A nanobody against a four-helix bundle protein from a Bdellovibrionales bacterium

The starting design was a 115-residue nanobody that lay against a helical surface of its target, a four-helix bundle protein from a Bdellovibrionales bacterium. Nothing here was measured: the structures were predicted, and every effect reflects a computed assessment of the modelled interface.

Target sequence, possibly one domain of the protein: MFSHEKFQAYQLSICYWESVLTLLDKIPSGNSVLKDQLIRAASSISLNIAEGCGRLEERDRKRFFAIARGSAMECAAISDLLVRREPSLLDVTEQSKEDLLSIVKILSTVILKRGRGQGRSQGSRGLRG

Starting nanobody: QVQLVESGGGLVQAGGSLRLSCAASGFIDGIDAMAWYRQAPGKEREWVAAIFVIDGDTKYADSVKGRFTISRDNAKNTVYLQMNSLKPEDTAVYYCYVSLNRGYWGQGTQVTVSA

Structure prediction before any mutation:
């Protein structure tokens, strides 16, 4: 089992992807640009979480998680635009946005978490604050 | 943690009017949109009207345009549905829906339009 498969944010991103596939079937014709943008942004969540989980350096991991978080926020914005064009999608898009919010919260926690970064050690060794 | 209470349903003759209200209470900061849905016996729930909080924009299903008006009272976090020129086809349970960071549904209020 790959490390990203155990990460709750990744699992939620796969659930969100399934809800996007269902939503795409309900979006009326004339929305191809927004549909394409949603597909790109939604897949970017999962792919960037997996990339981050494969990185050994904490800074690299946080960078990819930040990209995934941004893609999740982009999906929410695309959903808002879709609802304004197609108001009957309001309840369906709101349900899938719950997963996006959970993804954003988890990633925010991991990005902002103080890792085993170095507090100051005693003595004159080169410490950072 | 969000509570929605609908009222104003009832029995009315065709051509009549009703006004539904839905009061939102609890942890309600950040409401994005308020809407009405309805479900007739044996049918799926369908969207009727929505109002978006940020700009006050209103949208209606084609079946109710010109007859129904959605509005809200910002001070009371209450959404209304004024239903005029009612038809028997409008008979349904009407549900209030509130969009925050997730969706919340009211318990529903029955509207019955007799021929």
């Amino acid at each position: 089992m790959f490390s990203h498969e155990k990460f709750q944010a990744y699992q939620l991103s796969i659930c969100y992807w399934e809800s996007v596939l269902t939503l795409l079937d309900k979006i009326p014709s004339g929305n191809s640009v927004l549909k394409d943008q949603l597909i790109r942004a939604a897949s970017s969540i999962s792919l960037n979480i997996a990339e981050g989980c494969g990185r050994l350096e904490e800074r690299d991991r946080k960078r990819f998680f930040a990209i995934a978080r941004g893609s999740a926020m982009e999906c929410a914005a695309i959903s808002d635009l879709l609802v304004r064009r197609e108001p009957s999608l309001l309840d369906v898009t709101e349900q899938s946005k719950e997963d996006l919010l959970s993804i954003v919260k988890i990633l925010s926690t991991v990005i902002l978490k103080r890792g085993r970064g170095q507090g100051r050690s005693q003595g004159s060794r080169g410490l950072r604050g | 943690q969000v509570q929605l209470v609908e009222s104003g349903g009832g029995l009315v003759q065709a051509g009549g009017s009703l006004r539904l209200s839905c009061a939102a209470s609890g942890f309600i900061d950040g409401i994005d949109a308020m809407a009405w849905y309805r479900q007739a016996p044996g049918k799926e729930r369908e969207w009727v009207a929505a109002i978006f909080v940020i700009d006050g924009d209103t949208k209606y299903a084609d079946s109710v345009k010109g007859r129904f008006t959605i509005s809200r009272d910002n001070a009371k976090n209450t959404v209304y549905l004024q239903m005029n020129s009612l038809k028997p086809e409008d008979t349904a349970v009407y549900y209030c829906y509130v969009s925050l960071n997730r969706g919340y549904w009211g318990q529903g209020t029955q509207v019955t339009v007799s021929a």

Residues are numbered sequentially along each chain, without an antibody numbering scheme. The nanobody used all three binding loops and part of its framework. In CDR2, Phe52 rested on the target's Val83 and Arg84, Asp55 formed a salt bridge with Arg84, and Lys59 lay against Pro87. Framework Trp47 covered the target's Pro87 and Ser88, while Tyr37 and Trp105 met Asp91, the tyrosine through hydrogen bonds. Ala33 in CDR1 touched the target's Leu90, and CDR3 ran from there past Asp91 and Glu94 to Glu98. Each mutant was made from the running best and compared with it.

The first mutant had isoleucine in place of the binder's Phe52 and alanine in place of Gly103. The phenylalanine had packed on the target's Val83 and Arg84, while the glycine only grazed Glu94 and Glu98. The pair was predicted to impair binding severely, and no reliable complex emerged. Isoleucine may have been a poor substitute for a broad, flat ring, but the two mutations could not be judged separately.

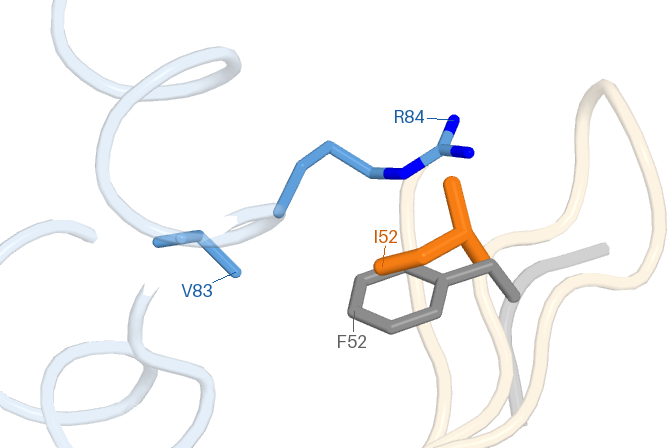
Isoleucine in place of Phe52 near Val83 and Arg84, with the old side chain gray, the new one orange and the target's residues blue. Throughout, dashed lines are the polar contacts of just the one model drawn; only those that persist from model to model count as bonds in the text.

Next came phenylalanine in place of the binder's Tyr97, which lay on the target's Leu90 and Asp91. This mutant was predicted to bind more tightly and became the running best. The ring kept both contacts and added Glu94. The binder's Ser99 also packed against Glu94, although Arg102 lost its backbone hydrogen bond to that residue and Asp32 came close to its like charge. The tyrosine hydroxyl had made no hydrogen bond to the target, so removing it probably spared the cost of burying an unpaired polar group.

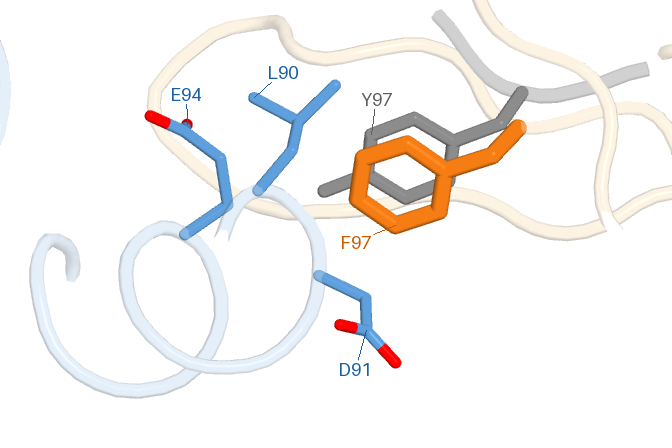
Phenylalanine in place of Tyr97, with the target's Leu90, Asp91 and Glu94.

Another mutant combined glycine in place of Phe52 with glutamate in place of Asp55, changing both the ring on the target's Val83 and Arg84 and a salt bridge to Arg84. The combination was computed to be highly unfavorable, with no dependable placement on the target. Glutamate preserved the negative charge, whereas glycine removed an entire side chain, making lost packing the likelier explanation.

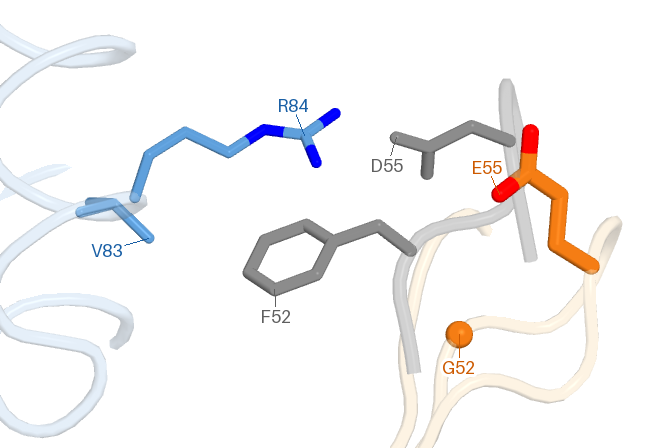
Glycine in place of Phe52 and glutamate in place of Asp55, with the target's Val83 and Arg84.

Glycine in place of Phe52 was then tried alone, taking away the cover over the target's Val83 and Arg84. It was predicted to weaken binding sharply, and again the complex was uncertain. The glycine was thus enough to account for the previous result, leaving the effect of glutamate unknown. The ring apparently anchored this end of the interface.

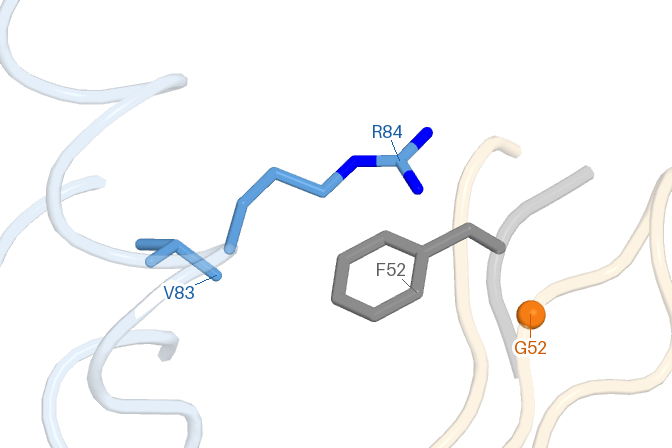
Glycine in place of Phe52, beside the target's Val83 and Arg84.

Tyrosine in place of Phe52 added a hydroxyl to that same ring on Val83 and Arg84. The mutant was expected to be a weaker binder. It retained both packing contacts and even gained a hydrogen bond to the backbone of the target's Val83, so the contacts alone did not explain the loss. A polar group must shed water to enter an interface, and perhaps the new bond did not repay that cost.

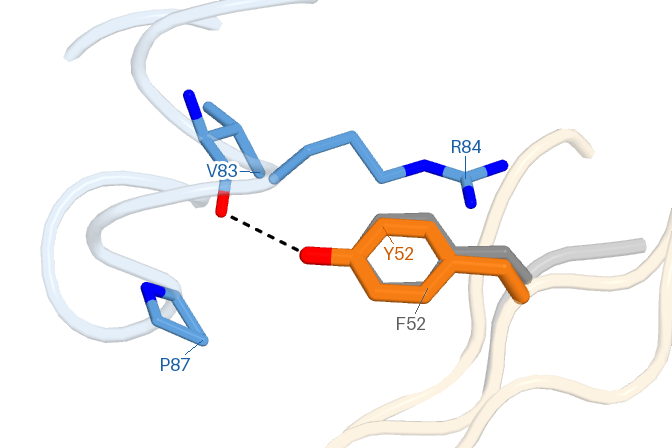
Tyrosine in place of Phe52, with the target's Val83, Arg84 and Pro87.

In CDR1, tyrosine was put in place of Ala35, whose methyl group just reached the target's Leu90. The mutation was predicted to impair binding greatly, and the nanobody could not be placed with confidence. A light contact need not mean spare room, and the ring probably crowded the space between the two proteins.

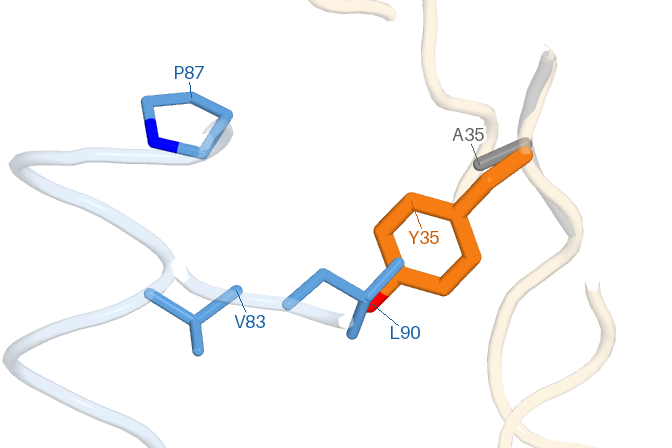
Tyrosine in place of Ala35, overlaid on the earlier design's pose, with the target's Val83, Pro87 and Leu90.

Alanine in place of the binder's Ser99 removed a hydroxyl from a residue that both hydrogen-bonded to the target's Glu94 and packed against it. This was computed to be favorable, and the mutation was carried forward. Alanine kept the packing, and the backbone of the binder's Asn101 gained a hydrogen bond to Glu94. Losing the hydroxyl may have let the glutamate settle against the loop's main chain.

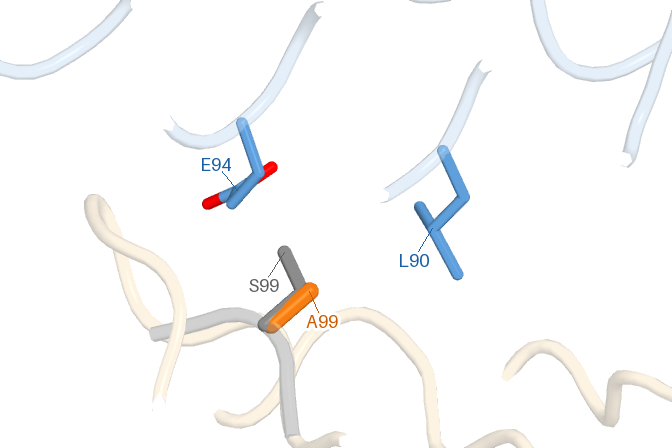
Alanine in place of Ser99, with the target's Leu90 and Glu94.

The next mutant carried tryptophan in place of Phe52, on the target's Val83 and Arg84, and proline in place of Gly103, which now brushed Glu94 and Gln95. Together they were predicted to strengthen binding, and both entered the running best. Tryptophan kept the same partners and proline packed against Glu94 and Gln95, though the binder's Arg102 lost its salt bridge to Glu98. A broader ring could have covered more surface, and proline could have stiffened CDR3, but neither was tested alone.

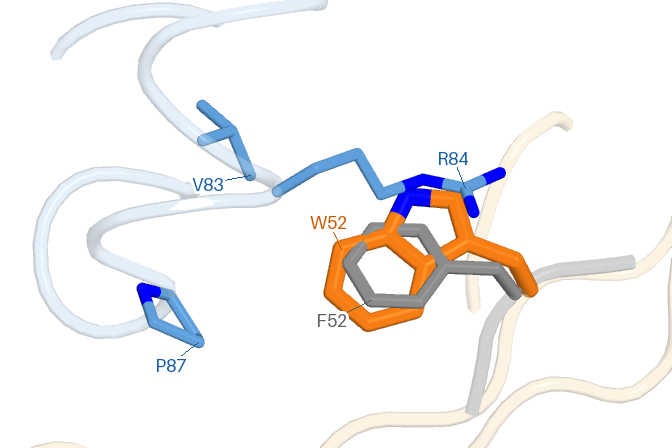
Tryptophan in place of Phe52, with the target's Val83, Arg84 and Pro87.

Proline was then tried in place of the binder's Arg102, which at this stage packed on the target's Glu98 and again had a backbone hydrogen bond to Glu94. The mutant was predicted to bind far more weakly. Proline still touched Glu98, but the nanobody shifted, and positions 100, 101 and 102 all lost their backbone bonds to Glu94. Proline has no amide hydrogen to donate and restricts the backbone, so it probably disrupted the whole run of bonds around the glutamate.

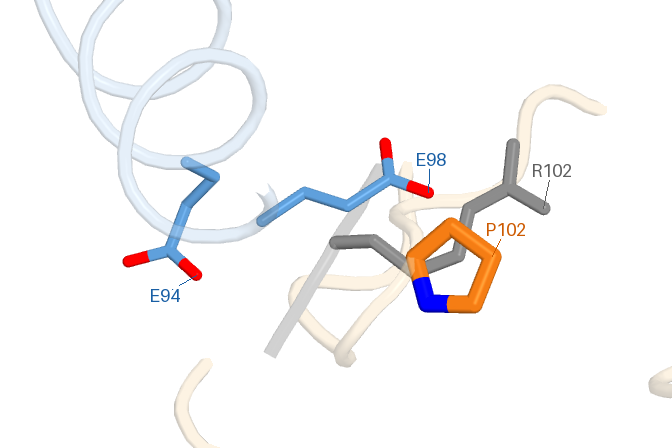
Proline in place of Arg102, with the target's Glu94 and Glu98.

Proline in place of the binder's Leu100 altered another residue whose backbone bonded to the target's Glu94. Binding was predicted to weaken. The proline made only a glancing contact with Glu94, and Arg102 lost its backbone bond too, while Pro103 gained packing on Glu98. The missing amide hydrogen was again the likely cause.

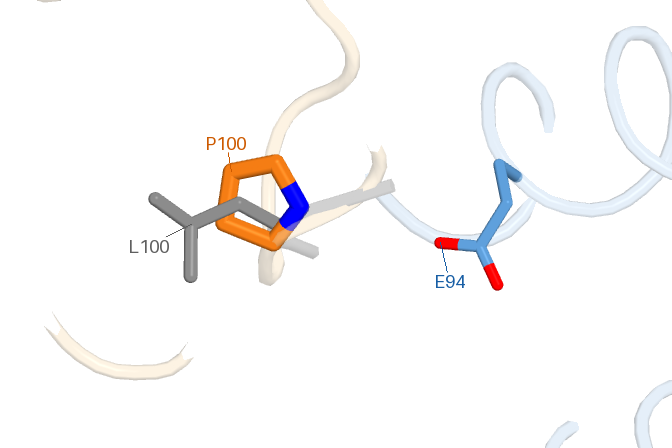
Proline in place of Leu100, beside the target's Glu94.

Isoleucine in place of Trp52 was paired with methionine in place of Pro103. The old residues had covered the target's Val83 and Arg84, and Glu94 and Gln95, respectively. This mutant was expected to be a much weaker binder and yielded no trustworthy complex. The result fitted a need for a ring at position 52, although losing the rigid proline could also have contributed.

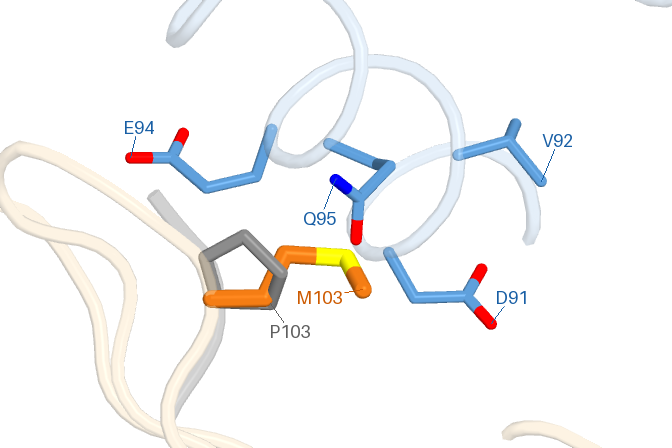
Methionine in place of Pro103, overlaid on the earlier design's pose, with the target's Asp91, Val92, Glu94 and Gln95.

A further mutant had valine in place of Ala50, which lightly touched the target's Leu90, and tyrosine in place of Arg102, which engaged Glu94 and Glu98. These mutations were computed to be strongly unfavorable. The nanobody moved, neither new residue held a steady contact, and the binder's Ala33 and Asn101 came off the target's Leu90 and Leu101, respectively. Crowding near Leu90 or the loss of a positive charge beside the glutamates could have been responsible.

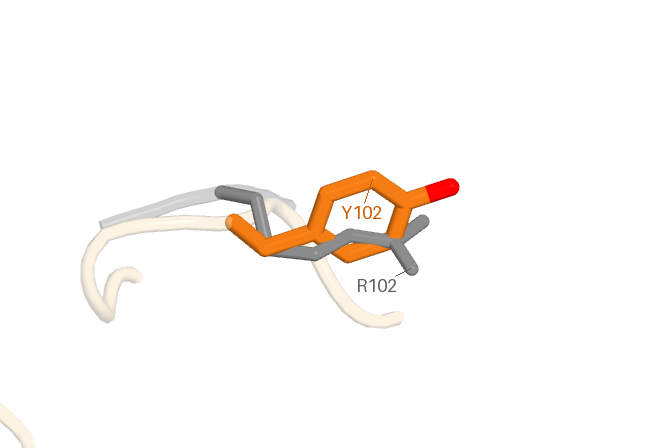
Tyrosine in place of Arg102, with the earlier binder overlaid on the mutant's pose and no target residue drawn.

Tyrosine in place of the binder's Lys59 changed the side chain lying on the target's Pro87. It was predicted to impair binding markedly, leaving no convincing bound arrangement. Aromatic rings often stack well on proline, so the old contact offered little explanation. The slender, flexible lysine may simply have fitted where a rigid ring could not.

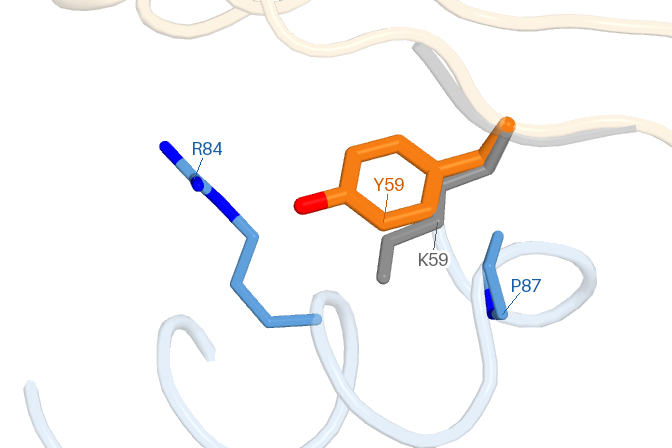
Tyrosine in place of Lys59, overlaid on the earlier design's pose, with the target's Arg84 and Pro87.

Then came tyrosine in place of Asp55, a salt-bridge partner of the target's Arg84, with histidine in place of Pro103, which lay on Glu94 and Gln95. Much weaker binding was predicted. Tyrosine found no lasting contact, while histidine packed on Asp91 and Gln95 and hydrogen-bonded to the Asp91 backbone. New contacts appeared elsewhere, including a salt bridge from the binder's Asp32 to the target's Lys97, but Leu100 and Asn101 lost their backbone bonds to Glu94, and Asn101 left the target's Leu101. Those losses and the broken Arg84 bridge apparently outweighed the gains, though neither mutation could be singled out.

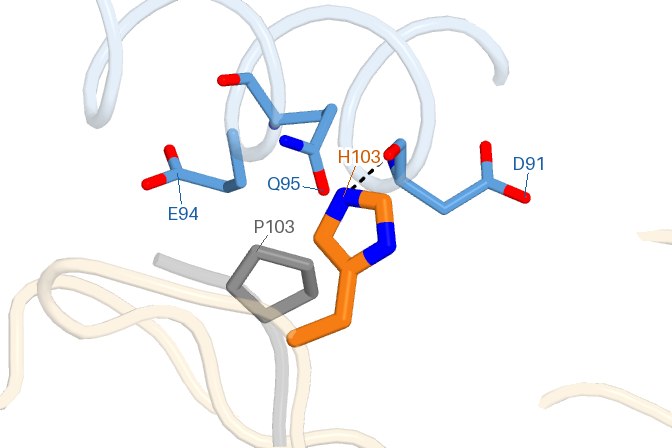
Histidine in place of Pro103, with the target's Asp91, Glu94 and Gln95.

Methionine in place of the binder's Asp57 was combined with lysine in place of Leu100. The aspartate had its own salt bridge to the target's Arg84, and the leucine backbone bonded to Glu94. The pair was predicted to improve binding and became the running best. Methionine scarcely reached Arg84, while lysine preserved the backbone bond. The binder's Lys59 gained a hydrogen bond to the Arg84 backbone and Arg102 regained its salt bridge to Glu98, although Ala33 left Leu90. Both mutations made the nanobody more positive, which may have suited this largely acidic surface.

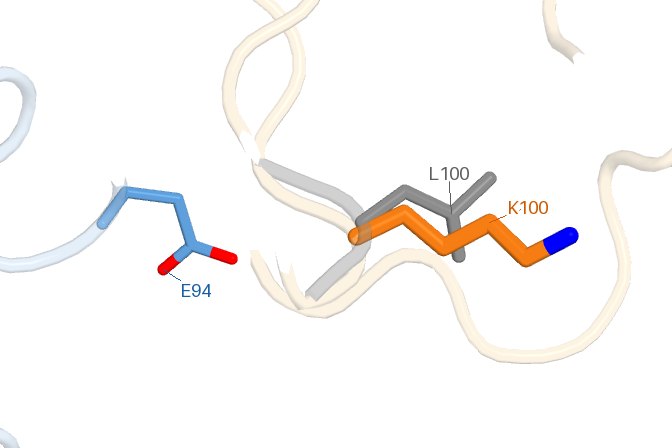
Lysine in place of Leu100, beside the target's Glu94.

Tyrosine was tried in place of the binder's Asn101, whose backbone bonded to the target's Glu94 and to the Glu98 backbone, and which packed on Leu101. Predicted binding was essentially unchanged, and the mutation was not kept. Tyrosine preserved all three interactions, and the binder's Ala33 returned to Leu90. This position seemed to work mainly through its backbone.

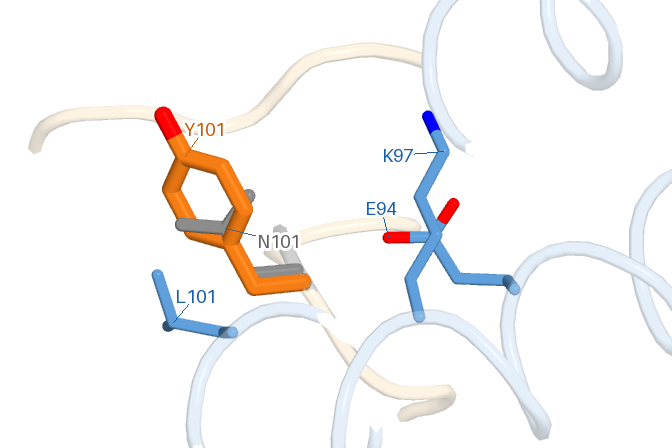
Tyrosine in place of Asn101, with the target's Glu94, Lys97 and Leu101.

The best design overall differed from the start at Trp52, Met57, Phe97, Ala99, Lys100 and Pro103. It was predicted to bind far more tightly than the starting nanobody, with a confidently modelled interface.

Final nanobody: QVQLVESGGGLVQAGGSLRLSCAASGFIDGIDAMAWYRQAPGKEREWVAAIWVIDGMTKYADSVKGRFTISRDNAKNTVYLQMNSLKPEDTAVYYCFVAKNRPYWGQGTQVTVSA

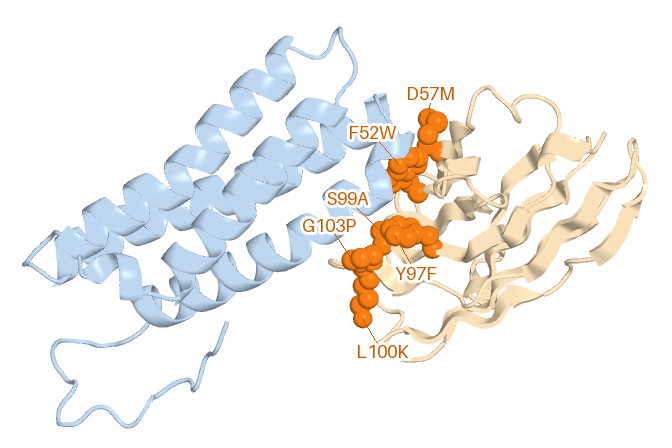
The whole final complex, with the target pale blue, the binder pale orange and the side chains that differ from the start as orange spheres.

Against this target, the predictions favored a broad aromatic ring at binder position 52 over Val83 and Arg84, with phenylalanine or tryptophan preferred to tyrosine. Asp55 kept its bridge to Arg84 in every improved design, and Lys59 suited the space beside Pro87. In the middle, phenylalanine at 97 was favored against the target's Leu90 and Asp91, with a small alanine at 99 beside Glu94. The framework's Tyr37, Trp47 and Trp105 remained in contact but were never varied.

At the other end, the predictions favored free backbone amides at binder positions 100 to 102 to hold the target's Glu94, with Arg102 reaching Glu98 and Pro103 resting on Glu94 and Gln95. The side chains at 100 and 101 had more freedom. The changes to avoid were proline at 100 or 102, glycine at 52, and tyrosine at 35 or 59. Isoleucine at 52, valine at 50, and tyrosine at 55 or 102 were also suspect, though each appeared only alongside another mutation.